# Fitting a Minibinder to a Serratia DUF1496 Protein

An arginine projects from a strand of the target, a DUF1496 domain-containing protein from Serratia, placing a positive charge in a site rich in acidic and aromatic residues. A 93-residue minibinder meets this site with two helices and the loop between them.

Target sequence: MKATVLCITPSEEAVGYLTAGKQYDIESTCSDGKCVRVIDDQGDEISIFVDQSSYGKFRELPKL

Starting binder: NPLSAKQRRRLRRRARRLMTGGSREYRRLARRYPGFSPLLRFLFQLAEEFFNRAKYYARKADAGEDVDQSIRNALRFAVYFVLTLRLIKRIAQ

The two are predicted to dock like this:
Amino acid sequence: MKATVLCITPSEEAVGYLTAGKQYDIESTCSDGKCVRVIDDQGDEISIFVDQSSYGKFRELPKL
Amino acid sequence: NPLSAKQRRRLRRRARRLMTGGSREYRRLARRYPGFSPLLRFLFQLAEEFFNRAKYYARKADAGEDVDQSIRNALRFAVYFVLTLRLIKRIAQ
């Protein structure tokens, strides 16, 4: 099972390709684990810097 | 100056190509330089901000909102995205 990042609230710009309450599988990590790459609702790979992201507010959830 | 229908299609396609190609380059650079210095982290975050802006304006254009201005902005931010990635590559070498 992959770890996920939960989209708490997409930014106004990102509401069309990120969904509040949706968990996105972490495809890879970067920046020593502070950045995760996910596939958005349009199929584009984006990076979420979980602490501060222009895509909105996110929370990383550990593997089950 | 209004854009013709052909110009709209051409500019939309160019912006999408820059975004797709840039996203692949972003992934390559992030894998190549996995431990980000503070400067590199800032530049990768800036690149994502430009990518987000490009996607936002592409959606506005698709929705018929300020179509010509939205297309121009989508292309502008797609170009900024790619240029930021080029800077990352130069600095990381």

All structures and binding effects here are computed and would need confirming by experiment. Each mutant is made from the best design so far, called the baseline, and compared with it.

## Helix 2 and its neighbours

Suppose E49R/N52E were introduced into the binder. What would happen to its binding?

Prediction: It would probably weaken greatly. In helix 2, binder Glu49 rests against target Ser54, while binder Asn52 hydrogen-bonds to the target's Tyr17 and Ser54 backbone. The mutant has no reliable docked structure. Burying a charge at position 52 may be costly, but either edit could be responsible.

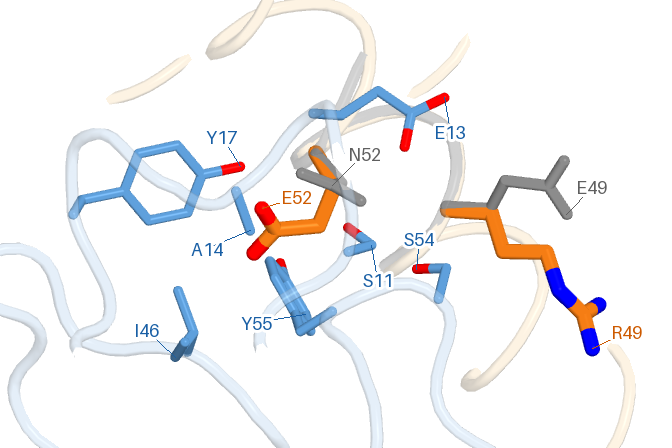
E49R/N52E overlaid on the baseline pose near target Tyr17, Ser54 and Tyr55, with old side chains gray, new ones orange and target residues blue. These views use one predicted model apiece and draw its polar contacts as dashes; some don't hold up in repeat predictions, and the text doesn't count them.

Will the target be bound less tightly after Y26Q/E49Y?

Prediction: Yes, far less tightly. Binder Tyr26, in helix 1, lies against target Arg37 and Ser47. Glutamine gives up that broad ring, while the new tyrosine may crowd target Ser54. Neither explanation can be checked, because the mutant's placement is uncertain.

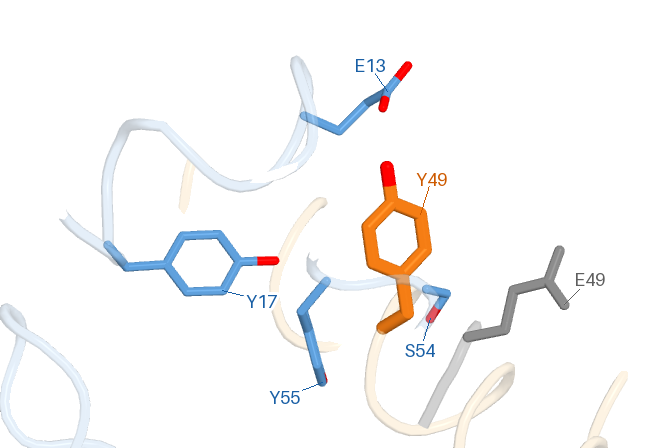
E49Y beside target Ser54 and Tyr55.

Which label fits N52Y/Y56K: beneficial, detrimental or neutral?

Prediction: Strongly detrimental. The binder loses the hydrogen-bonding amide of Asn52, along with the ring at position 56 that covered target Glu13. No convincing complex emerges, perhaps because tyrosine is too bulky for position 52.

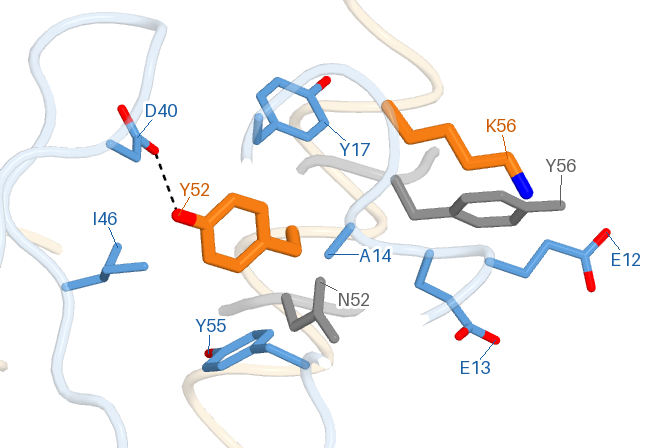
N52Y/Y56K near target Glu13, Ala14 and Tyr17.

## The binder loop and the target strands

Is the G35S/E48M mutant going to bind the target worse?

Prediction: Yes, much worse. Binder Gly35, in the loop, only grazes target Asp32. Binder Glu48, in helix 2, forms a salt bridge with target Arg37 and hydrogen bonds with target Ser47 and Tyr55. Methionine cannot reproduce that polar network, making it the likelier culprit.

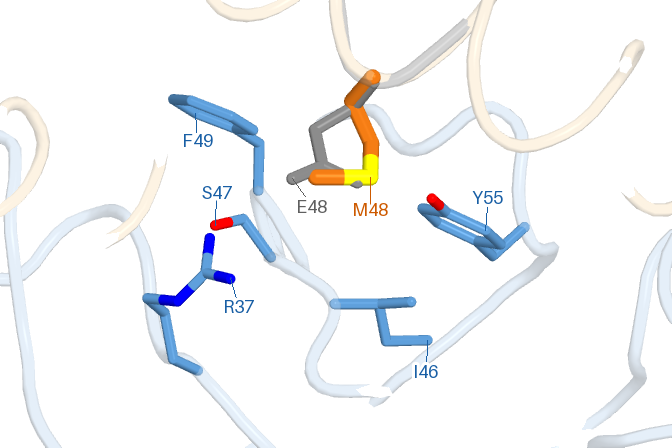
E48M overlaid on the baseline pose near target Arg37, Ser47 and Tyr55.

In your opinion, does P34Q/F51I push affinity up or down?

Prediction: Sharply down. Binder Pro34 makes a backbone hydrogen bond with target Asp32, and binder Phe51 leans on target Asp44 and Ile46. Glutamine may loosen the loop, and the shorter, branched isoleucine may fit poorly, though no dependable structure confirms either.

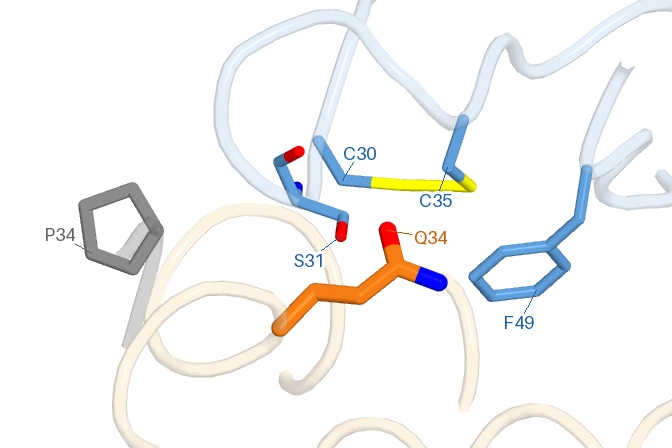
P34Q overlaid on the baseline pose near target Cys30 and Ser31.

Would P34Q/N52Y strengthen the binder's grip?

Prediction: No, it weakens the grip considerably. The binder trades its rigid loop proline for a flexible residue and its compact Asn52, next to target Tyr55, for a large ring. Both edits appeared in earlier losing pairs, so their effects remain entangled.

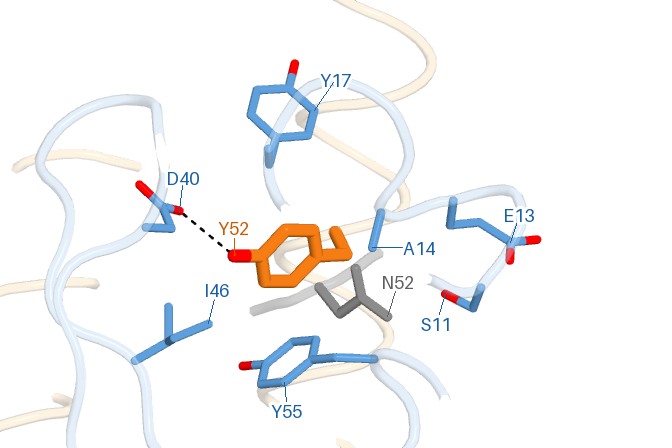
N52Y among target Glu13, Tyr17 and Tyr55.

Suppose the binder carried F36G/R41V. How would binding respond?

Prediction: It would likely fall steeply. The binder's loop Phe36 and helix 2 Arg41 both touch target Phe49, and the loop ring also covers target Cys30 and Ser31. Glycine and valine probably leave much of this patch bare.

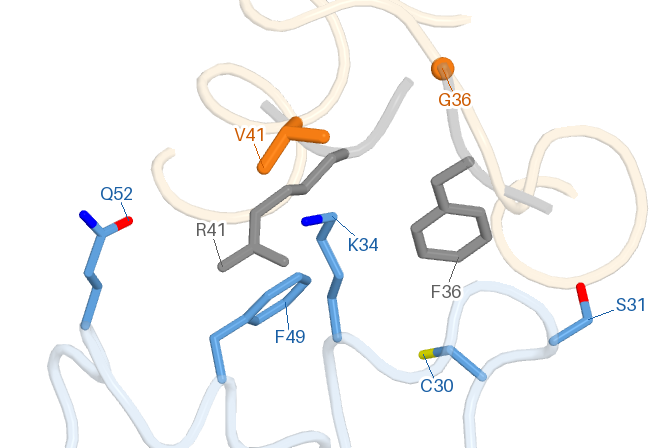
F36G/R41V near target Cys30, Ser31 and Phe49.

Will the target be held less tightly after E48L/R59K?

Prediction: Yes, much less tightly. Leucine, like methionine, offers target Arg37 no opposite charge. Binder Arg59 lies along target Gly16 and Tyr17, and lysine keeps its charge and much of its length, so suspicion falls mainly on E48L.

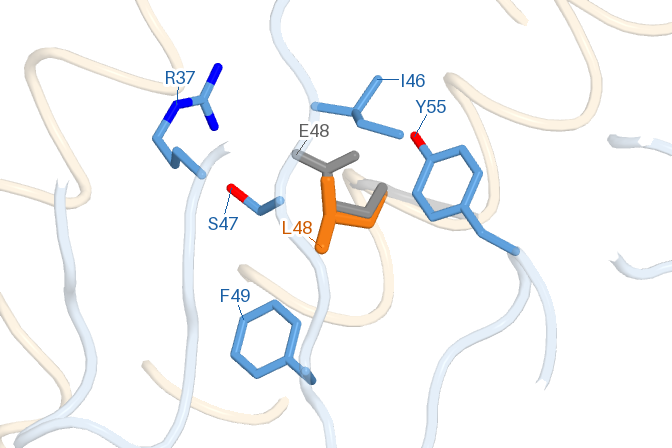
E48L overlaid on the baseline pose near target Arg37, Ile46 and Ser47.

Is Q45A/E48Q best labelled beneficial, detrimental or neutral?

Prediction: Highly detrimental. Binder Gln45 touches target Phe49 and hydrogen-bonds to the backbone of target Gln52, both probably beyond alanine's reach. Glutamine at position 48 preserves glutamate's shape but cannot form the salt bridge.

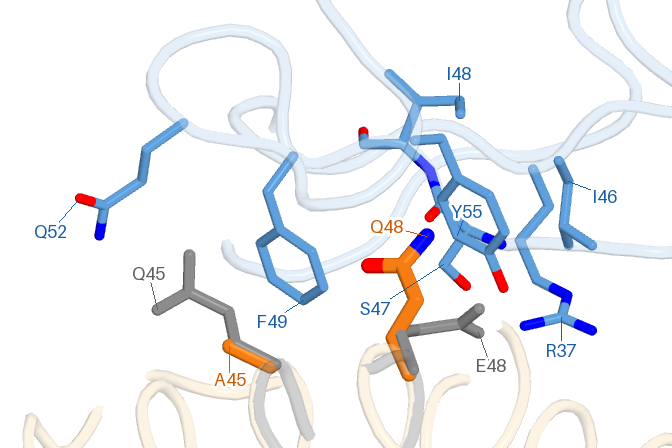
Q45A/E48Q overlaid on the baseline pose near target Arg37, Phe49 and Gln52.

Is Y26F/E48Q going to bind worse?

Prediction: Yes, far worse. Phenylalanine retains the ring that met target Arg37 and Ser47, and glutamine remains polar, yet the mutant cannot be docked with confidence. A loss this large suggests that the charge of binder Glu48 matters, although the missing hydroxyl may contribute.

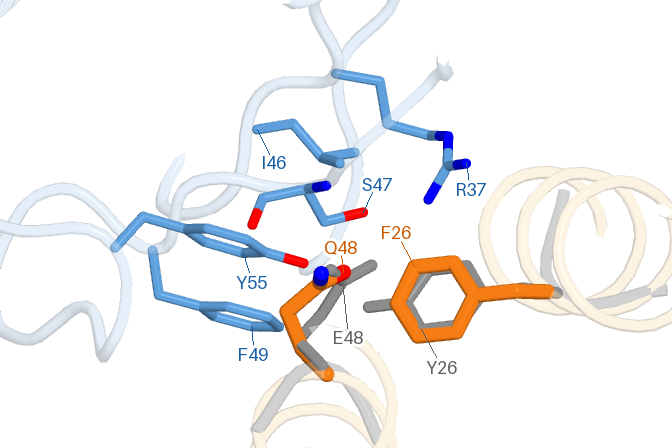
Y26F/E48Q overlaid on the baseline pose near target Arg37 and Ser47.

## The charged rim and the target tyrosines

Which way do you expect R41E/R59H to move affinity?

Prediction: Down. The binder's arginines lay their long side chains against target Phe49 and Tyr17, respectively. Shorter replacements may cover those rings less well, and removing positive charge may suit this acidic target poorly. The mutant's binding geometry is unresolved.

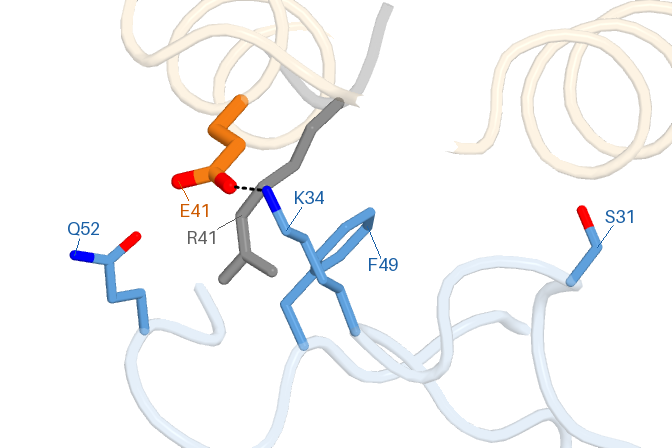
R41E near target Lys34 and Phe49.

Would R27E/K55Y tighten the binder's hold?

Prediction: No, it loosens the hold greatly. Binder Arg27 pairs with target Glu45, and binder Lys55 with target Asp40 and Asp44. Neither replacement can sustain these salt bridges, and the new glutamate probably adds repulsion.

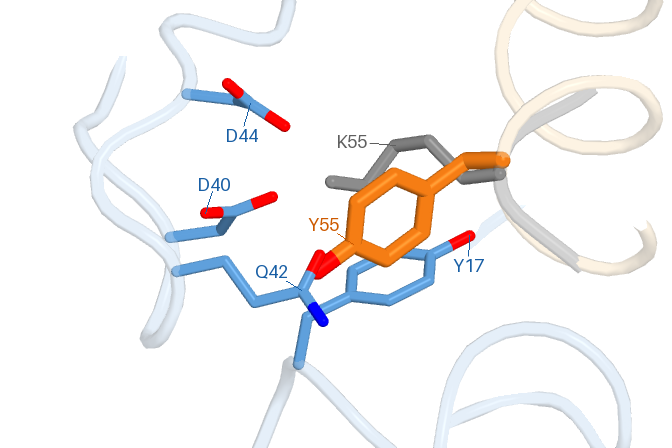
K55Y overlaid on the baseline pose near target Tyr17, Asp40 and Asp44.

Suppose F51Y/N52L were introduced. What would happen to binding?

Prediction: It would likely improve greatly. Binder Tyr51 loses phenylalanine's contact with target Ile46 but stays against target Asp44, now hydrogen-bonding to it. Binder Leu52 gives up asparagine's hydrogen bonds and nestles among target Glu13, Ala14, Ser54 and Tyr55. The backbone of binder Lys55 also gains a hydrogen bond to target Tyr17.

The pocket around position 52 seems to prefer a medium-sized nonpolar residue, which fits the losses with glutamate and tyrosine. Neither edit is tested alone, and both enter the new baseline.

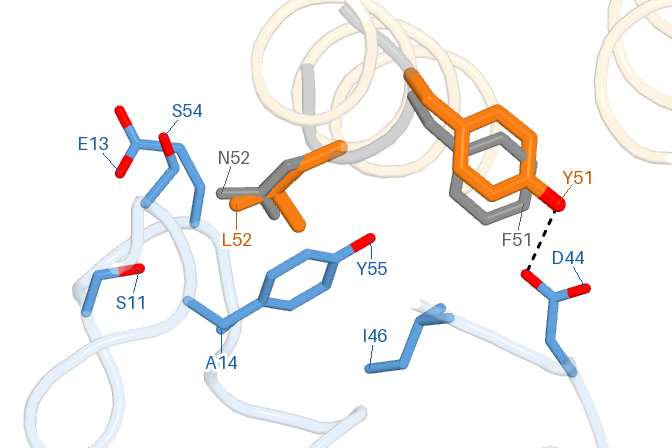
F51Y/N52L among target Glu13, Ala14, Asp44 and Tyr55.

## Around target Arg37 and Phe49

Will the target be bound less tightly after Y26D/Y56H?

Prediction: Yes, less tightly. Binder His56 keeps the contact with target Glu13, while binder Asp26 exchanges tyrosine's packing against target Ser47 for a salt bridge to target Arg37. Meanwhile, binder Glu48 loses hydrogen bonds to the target's Ser47 backbone and Tyr55, gaining one to target Ser53. The new salt bridge and some added packing elsewhere apparently fail to repay the disturbance.

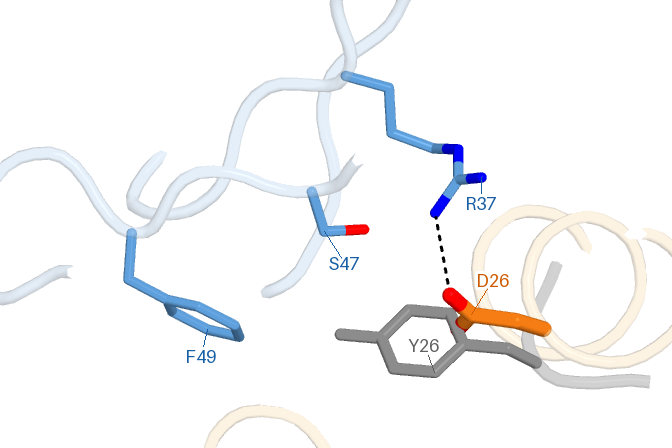
Y26D beside target Arg37 and Ser47.

Would you call R41D/Q45E beneficial, detrimental or neutral?

Prediction: Severely detrimental. In this baseline, binder Arg41 forms a salt bridge with target Asp51, and it joins binder Gln45 against target Phe49. Two new acids could repel that aspartate, and glutamate cannot donate a hydrogen bond to the target's Gln52 backbone.

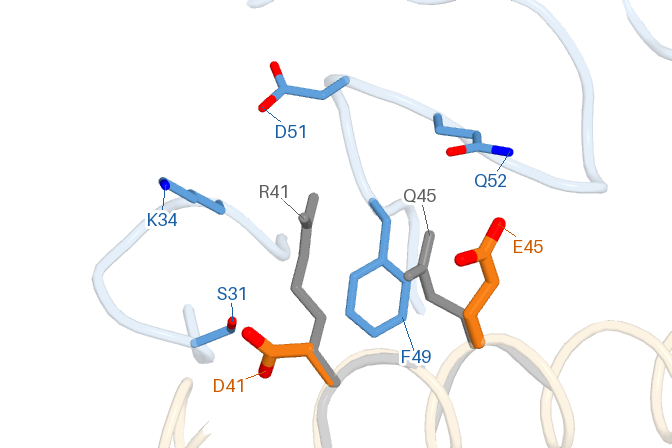
R41D/Q45E overlaid on the baseline pose near target Phe49, Asp51 and Gln52.

Is the A30L/R41Y mutant going to bind worse?

Prediction: No, better. Binder Ala30, in helix 1, has no lasting contact in the baseline, whereas leucine reaches target Cys30 and Arg37. Binder Tyr41 forfeits the salt bridge to target Asp51 but lies against target Lys34 and Phe49. Binder Tyr26 gains a hydrogen bond to target Ser47, while binder Phe36 leaves target Phe49.

Broader packing plausibly outweighs the losses, though the credit cannot be divided. Both edits join the baseline.

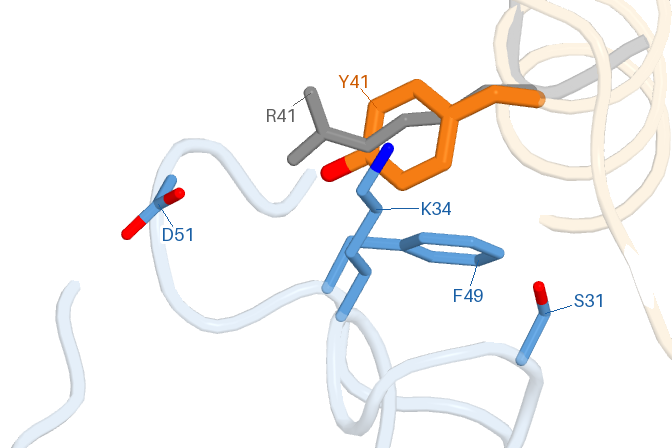
R41Y near target Lys34, Phe49 and Asp51.

In your view, does Y41R/E48Q push affinity up or down?

Prediction: Far down. The binder loses its ring against target Lys34 and Phe49, and its charge partner for target Arg37. Earlier baselines docked with arginine at position 41, whereas this mutant has no trustworthy placement, which points toward E48Q. The baseline stands.

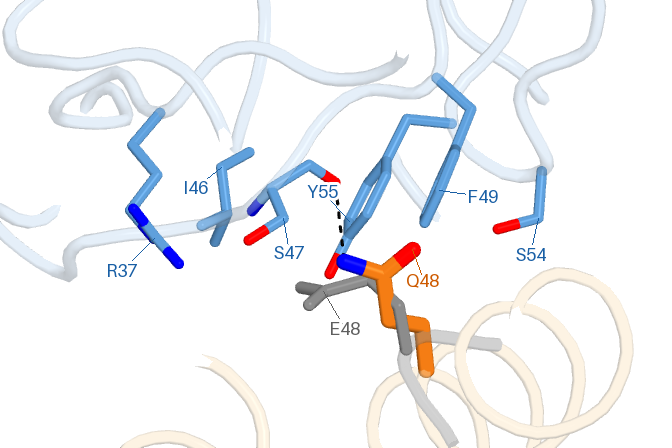
E48Q near target Arg37, Ser47 and Tyr55.

## The whole interface

The best design carries A30L/R41Y/F51Y/N52L. Its interface is modelled with confidence, and it is predicted to bind far better than the starting binder.

Final binder: NPLSAKQRRRLRRRARRLMTGGSREYRRLLRRYPGFSPLLYFLFQLAEEFYLRAKYYARKADAGEDVDQSIRNALRFAVYFVLTLRLIKRIAQ

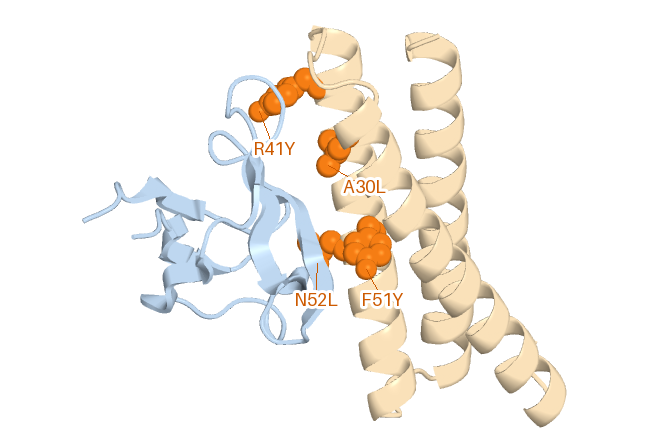
The final complex, with the target pale blue, the binder pale orange and the A30L/R41Y/F51Y/N52L side chains as orange spheres.

The predictions favor a binder anchored by Glu48, facing target Arg37, Ser47 and Tyr55. Every mutant replacing it fares far worse, though each carries a second edit. Around this anchor, they favor leucine at binder positions 30 and 52, tyrosine at 26, 41 and 51, and phenylalanine at 36. They also support keeping binder Gln45 for its hydrogen bond, and binder Arg27 and Lys55 opposite the target's acids.

The paired edits argue against neutralizing binder position 48, putting an acid or a large ring at 52, placing acids at 26, 27, 41 or 45, and stripping the loop of its proline or phenylalanine.